An aspartate on a strand of the target, a VOC family protein from Streptomyces, placed a negative charge amid the largely nonpolar side chains of the binding site. A 68-residue minibinder with three helices was varied against this surface.

Target sequence: MATTTTDDASPTAVGPRWASLASTDPHAVASFYRAVLGWAITETSGRLIASAAGKPVADITTADGFAGWLIHFDVDDLDTALTAVSEAAGAVLPSADGGSVETAVVTDPNGTRFALRAPATRHRERPAHGTLAWGELITDDVDTSAAFYRDAFGWGLTGPSGSLGRREWQTHGRSFSGLLPRPPAMPAETPAYWDVYFAVDDIEAAATASTEHGGTRLMPPMPIEIGTITVFLDPAGAVFTLVQLTTEEAAA

Starting binder sequence: MDPRKIARAALPFMARFVSTFRVSDEELRRFIEDMREFFRERLPDGEAEDLLDEFEEILREIHRENQR

The predicted pose of the binder on its target:
């Protein structure tokens, strides 16, 4: 009954704050990300926990079927969010490691995997080096996605832009991630997915470190409105995107 | 991994970013020049230019569409 949820009074974080990596070689990729992103790695209960700027930002575990990065979005209460996911025609996936009371893996109605993390933080933070800066949902079924994330989590969307009709997910009037209809250049069989962007202070230094530590660079640096990006495969083949924000974007 | 397969795997990401971030005409021209140099250094001689012409055509078309 109460309308005293903290979402009304506090800004959301800029972008999602956590991502999980399922890898076929967790320790090798942990060493890789330490070199590329400056992460401090600790091991707890069979999971490698990565910290950037003094805060935990990611975990790395052994792949069990799925391998790759899995984006997490914050929710206030996990049980409430899982009920909302199911009621909006998503699904809750079982956890192979017995689960965490603070996280769960789910799918949207298009089968897109992502995770939920509780409790949500109340403080807005700018992306710092080594932290998750942005997520981009690529999907063939934008209308089903828009309805699902609205109904399950109350997310808003900007109006469509450009010839592809790209939109941005919003909470409290602020964009934190993107929604992109699958570009025609992508193979038609590409599943819908959430792509992860990690912020770096110096993208060429990070790209050099990545190549030197077994990463495979997929493209040269590309200038974009908010900075510069490039894409890599880590040594175990997981894709990730680096972004160096402009000085103005980094200070915001 | 086969360098050609790596280049092909990269095309969707380049296409997505041109679609996503609305680069200027000059930014696109520079990126295409850098992209062609990047892949020439990584692909076998004699076959890079046809693949890179294809990539450039795709990216320029996406850019034109995105500016409408």
């Amino acid at each position: 009954m109460a309308t005293t949820t903290t979402d009304d009074a506090s800004p959301t974080a800029v972008g999602p704050r956590w991502a999980s990596l399922a890898s076929t070689d967790p320790h090798a990729v942990a060493s890789f990300y330490r070199a590329v992103l400056g992460w401090a790695i600790t091991e707890t209960s069979g999971r490698l926990i990565a910290s950037a700027a003094g805060k935990p930002v990611a975990d790395i575990t052994t792949a069990d079927g799925f391998a790759g990065w899995l984006i997490h979005f914050d929710v206030d209460d996990l049980d409430t969010a899982l009920t909302a996911v199911s009621e909006a025609a998503g699904a809750v996936l079982p956890s192979a490691d017995g689960g965490s009371v603070e996280t769960a893996v789910v799918t949207d109605p298009n089968g897109t995997r992502f995770a939920l993390r509780a409790p949500a933080t109340r403080h807005r933070e700018r992306p710092a080096h080594g932290t998750l800066a942005w997520g981009e949902l690529i999907t063939d079924d934008v209308d089903t996605s828009a309805a699902f994330y609205r109904d399950a989590f109350g997310w808003g969307l900007t109006g469509p832009s450009g010839s592809l009709g790209r939109r941005e997910w919003q909470t409290h009037g602020r964009s934190f991630s993107g929604l992109l209809p699958r570009p025609p250049a992508m193979p038609a069989e590409t599943p819908a997915y959430w792509d992860v962007y990690f912020a770096v202070d110096d993208i060429e230094a990070a790209a050099t470190a990545s190549t030197e530590h077994g990463g495979t660079r997929l493209m040269p640096p590309m200038p974009i409105e908010i900075g510069t990006i490039t894409v890599f495969l880590d040594p175990a083949g997981a894709v990730f995107t680096l972004v160096q924000l402009t000085t103005e974007e980094a200070a915001a | 991994m086969d360098p050609r397969k790596i280049a092909r795997a990269a095309l969707p990401f380049m296409a997505r970013f041109v679609s996503t971030f609305r680069v200027s005409d000059e930014e696109l021209r520079r990126f295409i020049e850098d992209m062609r140099e990047f892949f020439r250094e990584r692909l076998p001689d004699g076959e890079a230019e046809d693949l890179l012409d294809e990539f450039e055509e795709i990216l320029r078309e996406i850019h034109r569409e995105n500016q409408r």

All structures and effects on binding were computed, and none was measured. Below, residues numbered up to 68 belong to the binder and higher numbers to the target.

In the starting model, R16 on binder helix 1 formed a salt bridge with that aspartate, D195, and a hydrogen bond to Y197. F13 and F17 covered a hydrophobic patch that included target L218, M222, I229 and V231, while F31 and F38 on helix 2 lay along the target loop from R217 to M222. Each variant was made from, and compared with, the best design so far, called the template.

## Variant 1: P12Q

P12Q lowered predicted affinity. In helix 1, the glutamine rested against target M186 as the proline had. Elsewhere, F21 gained contact with M222, but R16 lost its hydrogen bond to Y197 and S19 left L164. The cost may therefore have come from shifts along the helix. The starting design remained the template.

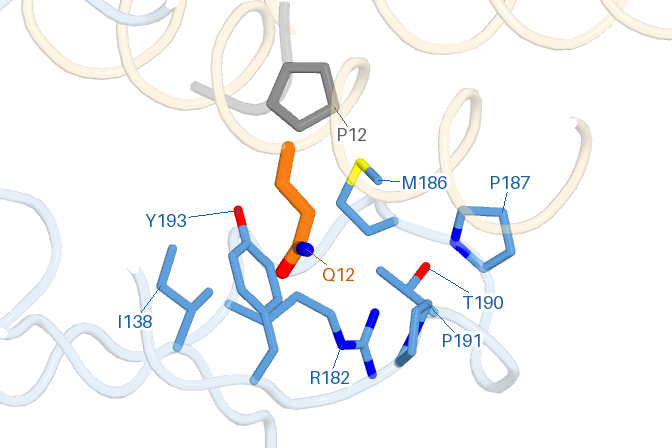
P12Q near M186, P187 and T190, with the old side chain in gray, the new one in orange and target residues in blue. Here and below, any dashes link polar atoms that lie close in one sampled model; a bond that most other predictions lack is treated as absent in the text.

## Variant 2: T20S and F21Y

With T20S and F21Y, predicted affinity stayed about the same. At the end of helix 1, serine gave up the threonine's contact with target R166, and the more polar tyrosine met G162 in place of I224 and I229. A new backbone hydrogen bond between binder S19 and target S163 may have offset these losses. Neither change was kept.

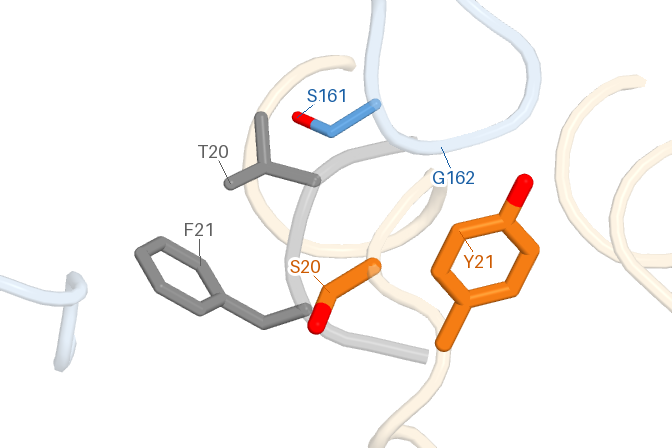
F21Y and T20S with target S161 and G162, the old binder laid onto the new pose.

## Variant 3: S19A

S19A produced a large rise in predicted affinity. The serine in helix 1 had touched target loop residue L164, whereas alanine sat against L180 on a strand. Alanine favors helices, and its methyl group plausibly suited the leucine surface better than a hydroxyl would. Nearby, A15 replaced P12 against target M186, and R16 moved its hydrogen bond from Y197 to Y193. This variant became the template.

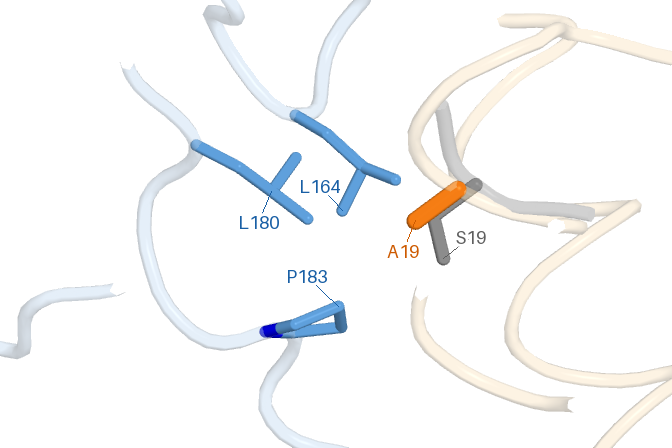
S19A with target L164, L180 and P183.

## Variant 4: F38R and E61W

Combining F38R with E61W left predicted affinity essentially level. F38 in helix 2 had lain along target R217 to P220, but the arginine touched only T216 and sat near the like charge of R217. In helix 3, tryptophan contacted A185 as the glutamate had. The binder adopted a different pose, and these contacts did not explain why losing the phenylalanine was tolerated. The template was retained.

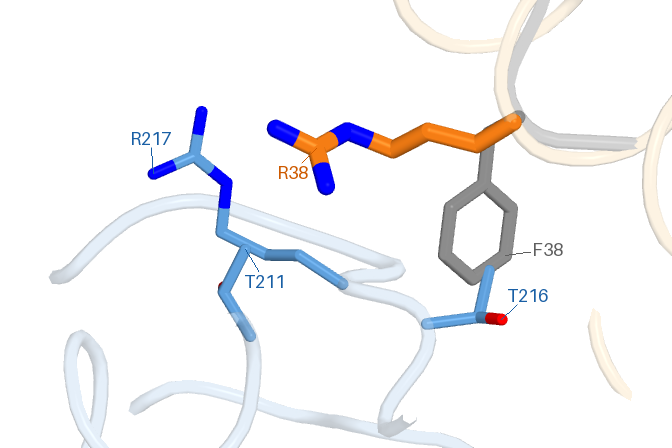
F38R with target T211, T216 and R217, the old binder superimposed on the new pose.

## Variant 5: A10H and T20A

Predicted affinity fell sharply with A10H and T20A, both in helix 1. Histidine kept the alanine's contact with target L218, while A20 touched L180 and formed a backbone hydrogen bond to R166, which the threonine had leaned against. Binder I6 lost contact with T216, and A15 with M186. The bulkier histidine may have displaced the start of the helix, although this pair could not separate the two changes. Both were discarded.

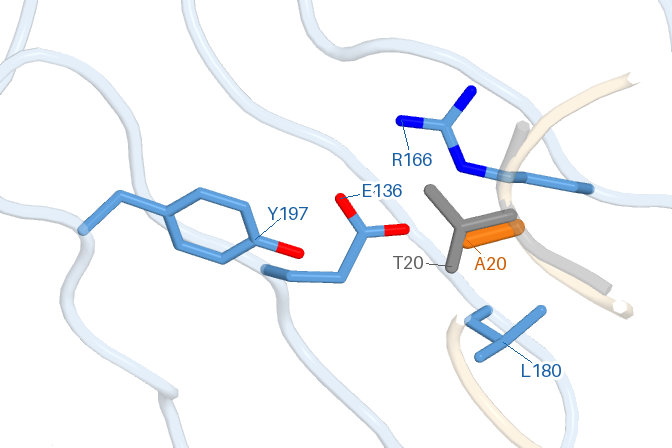
T20A with target E136, R166, L180 and Y197.

## Variant 6: P12Q

P12Q, now made on the template carrying S19A, caused a large fall in predicted affinity. The proline had only grazed target M186 and T190. The variant could not be placed reliably on the target, so no new contacts were available to explain the result. The change was not adopted.

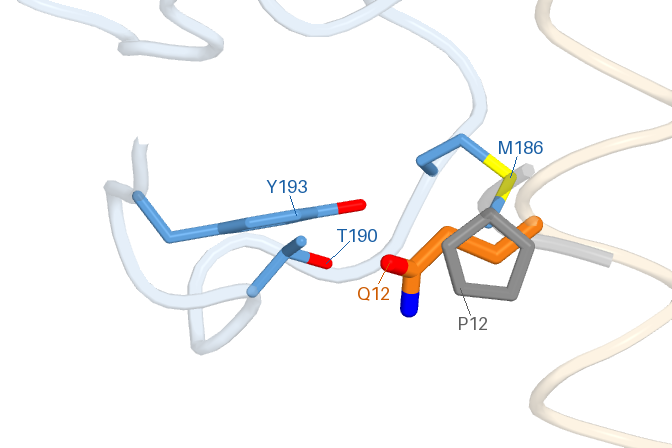
P12Q with target M186, T190 and Y193.

## Variant 7: A10G and R16K

Together, A10G and R16K raised predicted affinity. In the template, R16 had lain against target I138, L180 and M186 and hydrogen-bonded to Y193. Lysine stayed against I138 and L180 and formed a salt bridge with D195, as arginine had in the starting model. Its hydrocarbon stem and compact charged tip appeared well matched to an acid in nonpolar surroundings. Earlier in helix 1, glycine retained only a faint contact with L218. Neither change could be credited alone, and both entered the template.

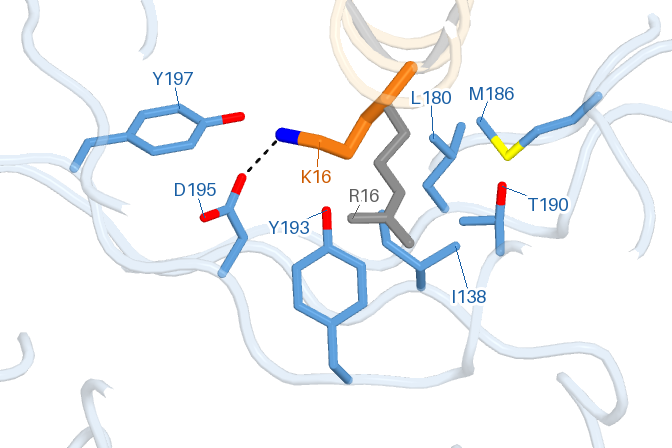
R16K among target I138, L180, Y193, D195 and Y197.

## Variant 8: F39W and I58Q

The pair F39W and I58Q brought predicted affinity down. In helix 2, the larger tryptophan settled against target L218, which phenylalanine had only brushed. In helix 3, glutamine largely lost the isoleucine's contact with A185. Either the loss of a nonpolar side chain or crowding by the indole ring could have been responsible. Neither change was carried forward.

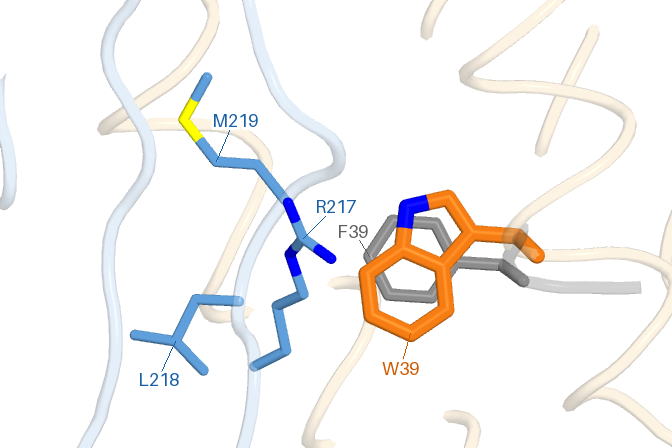
F39W with target R217, L218 and M219.

## Variant 9: P12Q and F17N

When P12Q was combined with F17N, predicted affinity rose. Where proline had scarcely reached the target, Q12 lay against P187 and hydrogen-bonded to its backbone. N17 lost the phenylalanine's contacts with M219 and V231, kept those with M222 and I229, and formed a hydrogen bond to Y197. Its neighbor in helix 1, K16, also gained a hydrogen bond to Y197 and nestled against D195.

A polar network around the target's tyrosine and aspartate may have outweighed the lost aromatic surface. P12Q alone had lowered predicted affinity on earlier templates, so its effect may have depended on its neighbors, but the contributions were not separated. Both changes joined the template.

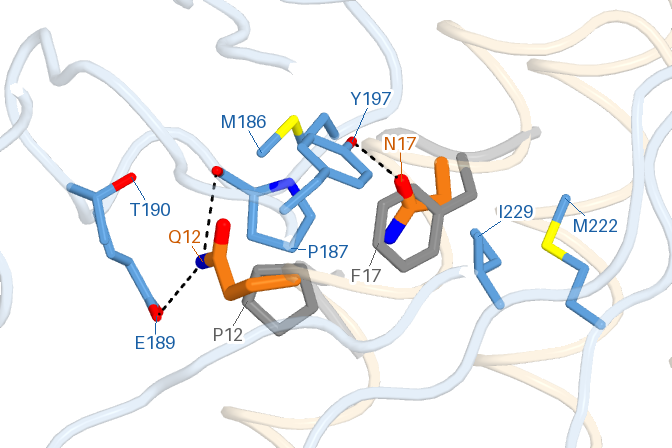
F17N and P12Q with target P187, Y197, M222 and I229.

## Variant 10: V18L and T20A

V18L with T20A made little difference to predicted affinity. Although larger, leucine made less contact than valine with target M222, which binder M14 now reached. A20 lost the threonine's contact with E136 but stayed against R166 and added a backbone hydrogen bond to it. These exchanges along helix 1 apparently balanced, and the template stood.

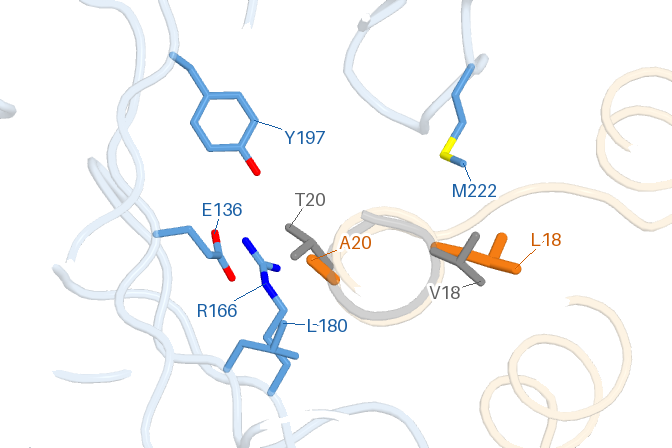
T20A and V18L with target E136, R166 and M222.

## Variant 11: T20A and E27D

Predicted affinity held roughly steady with T20A and E27D. A20 traded the threonine's contacts with target E136 and R166 for a backbone hydrogen bond to R166. In helix 2, aspartate rested on P223, which glutamate had only skimmed. A proline ring offers an acid no charged partner, which may be why this brought no evident gain. Neither change was retained.

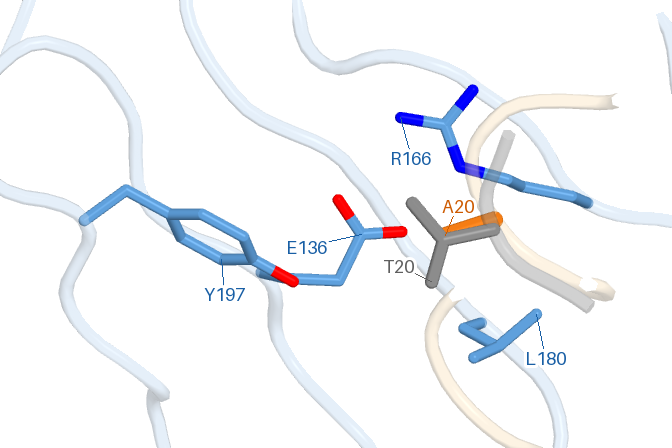
T20A beside target E136, R166, L180 and Y197.

## Variant 12: A19I and E27Q

A19I and E27Q led to a steep fall in predicted affinity. A19 had fitted against target L180 and P183, whereas isoleucine kept L180, left P183 and extended to L164 and R166. Position 27 remained marginal to P223. Crowding by the branched side chain in helix 1 was a plausible cause, though it was not tested alone. A new salt bridge between binder R22 and target E225 did not compensate, and the variant was dropped.

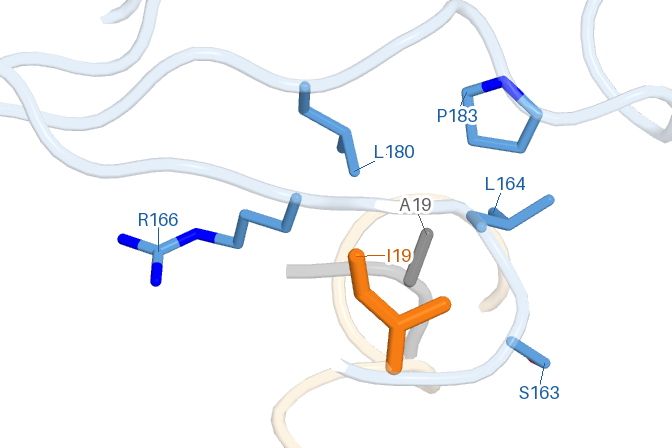
A19I with target L164, R166, L180 and P183.

## Variant 13: T20A

On its own, T20A left predicted affinity about where it was. Alanine again lost target E136 and gained the backbone hydrogen bond to R166, suggesting that the threonine side chain was dispensable. This also pointed to A10H as the likelier cause of the fall in variant 5, although that template differed. T20 was kept.

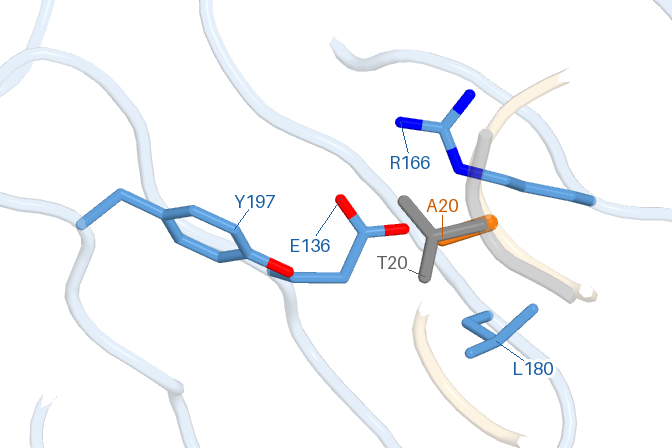
T20A near target E136, R166, L180 and Y197.

## Variant 14: D34A

D34A had no appreciable effect on predicted affinity. In helix 2, alanine touched target P220 just as aspartate had, so the carboxylate probably contributed little there. Binder E65 lost a backbone hydrogen bond to target S163 without apparent cost. The template did not change.

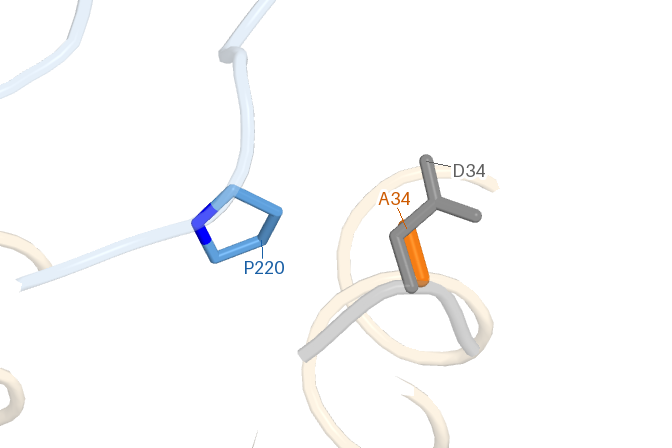
D34A with target P220.

## Variant 15: F13Y and T20A

With F13Y and T20A, predicted affinity neither rose nor fell noticeably. The tyrosine in helix 1 occupied the same patch as phenylalanine, formed by target L218, V231 and V239. Its hydroxyl gained no hydrogen bond to the target, suggesting that the shared ring was what mattered. A20 once more exchanged the threonine's contacts for a backbone hydrogen bond to R166. Both changes were set aside.

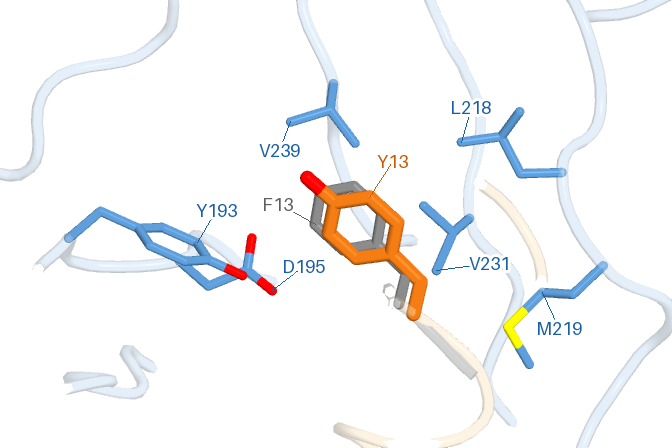
F13Y with target L218, V231 and V239.

## Variant 16: F13Y and V18L

Pairing F13Y with V18L gave a predicted affinity close to the template's. Tyrosine preserved the ring's contacts with target L218, V231 and V239, and leucine again drew back from M222 as M14 moved against it. In helix 3, E65 and N66 both lost contact with target L164, which suggested that this edge of the interface was forgiving. Neither change was adopted.

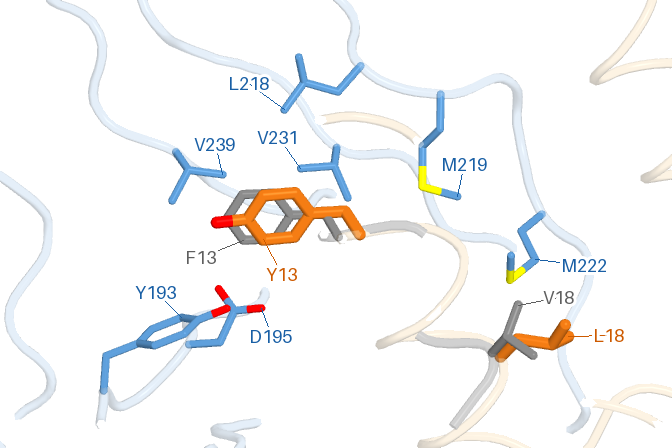
F13Y and V18L with target L218, M222, V231 and V239.

## Final design and target preferences

The best design was variant 9, which carried A10G, P12Q, R16K, F17N and S19A. Its predicted affinity was far above that of the starting design, and its interface was modelled with confidence.

Final binder sequence: MDPRKIARAGLQFMAKNVATFRVSDEELRRFIEDMREFFRERLPDGEAEDLLDEFEEILREIHRENQR

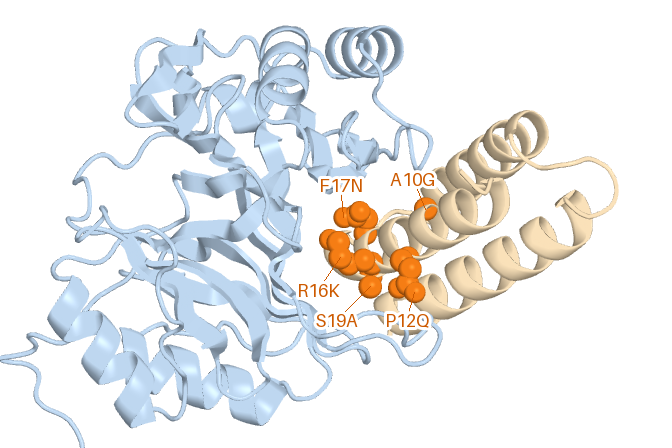
The whole final complex, with the target in pale blue, the binder in pale orange and side chains that differ from the start as orange spheres.

The predictions favored a binder whose helix 1 combined a polar center with hydrophobic flanks. At the center, lysine at position 16 paired with target D195 and, along with asparagine at 17, hydrogen-bonded to Y197. Each arrived with a second change, so the evidence supported the combinations. Alanine at 19, against target L180 and P183, was the only change to raise predicted affinity by itself. On the flanks, either phenylalanine or tyrosine at 13 covered L218, V231 and V239, and F21 met I224 and I229. F31 and F38 on helix 2 lined the target loop from R217 to M222, and I58 and I62 on helix 3 covered A185.

Positions 18, 20 and 34 tolerated the modest changes tried, and F21 and F38 could each be replaced within a pair without a net predicted cost. The predictions disfavored variants with bulkier side chains at 10 or 19, and tryptophan at 39 together with glutamine at 58, although all of these came from paired changes. Glutamine at 12 was disfavored as a lone change and was favored only alongside G10, K16 and N17.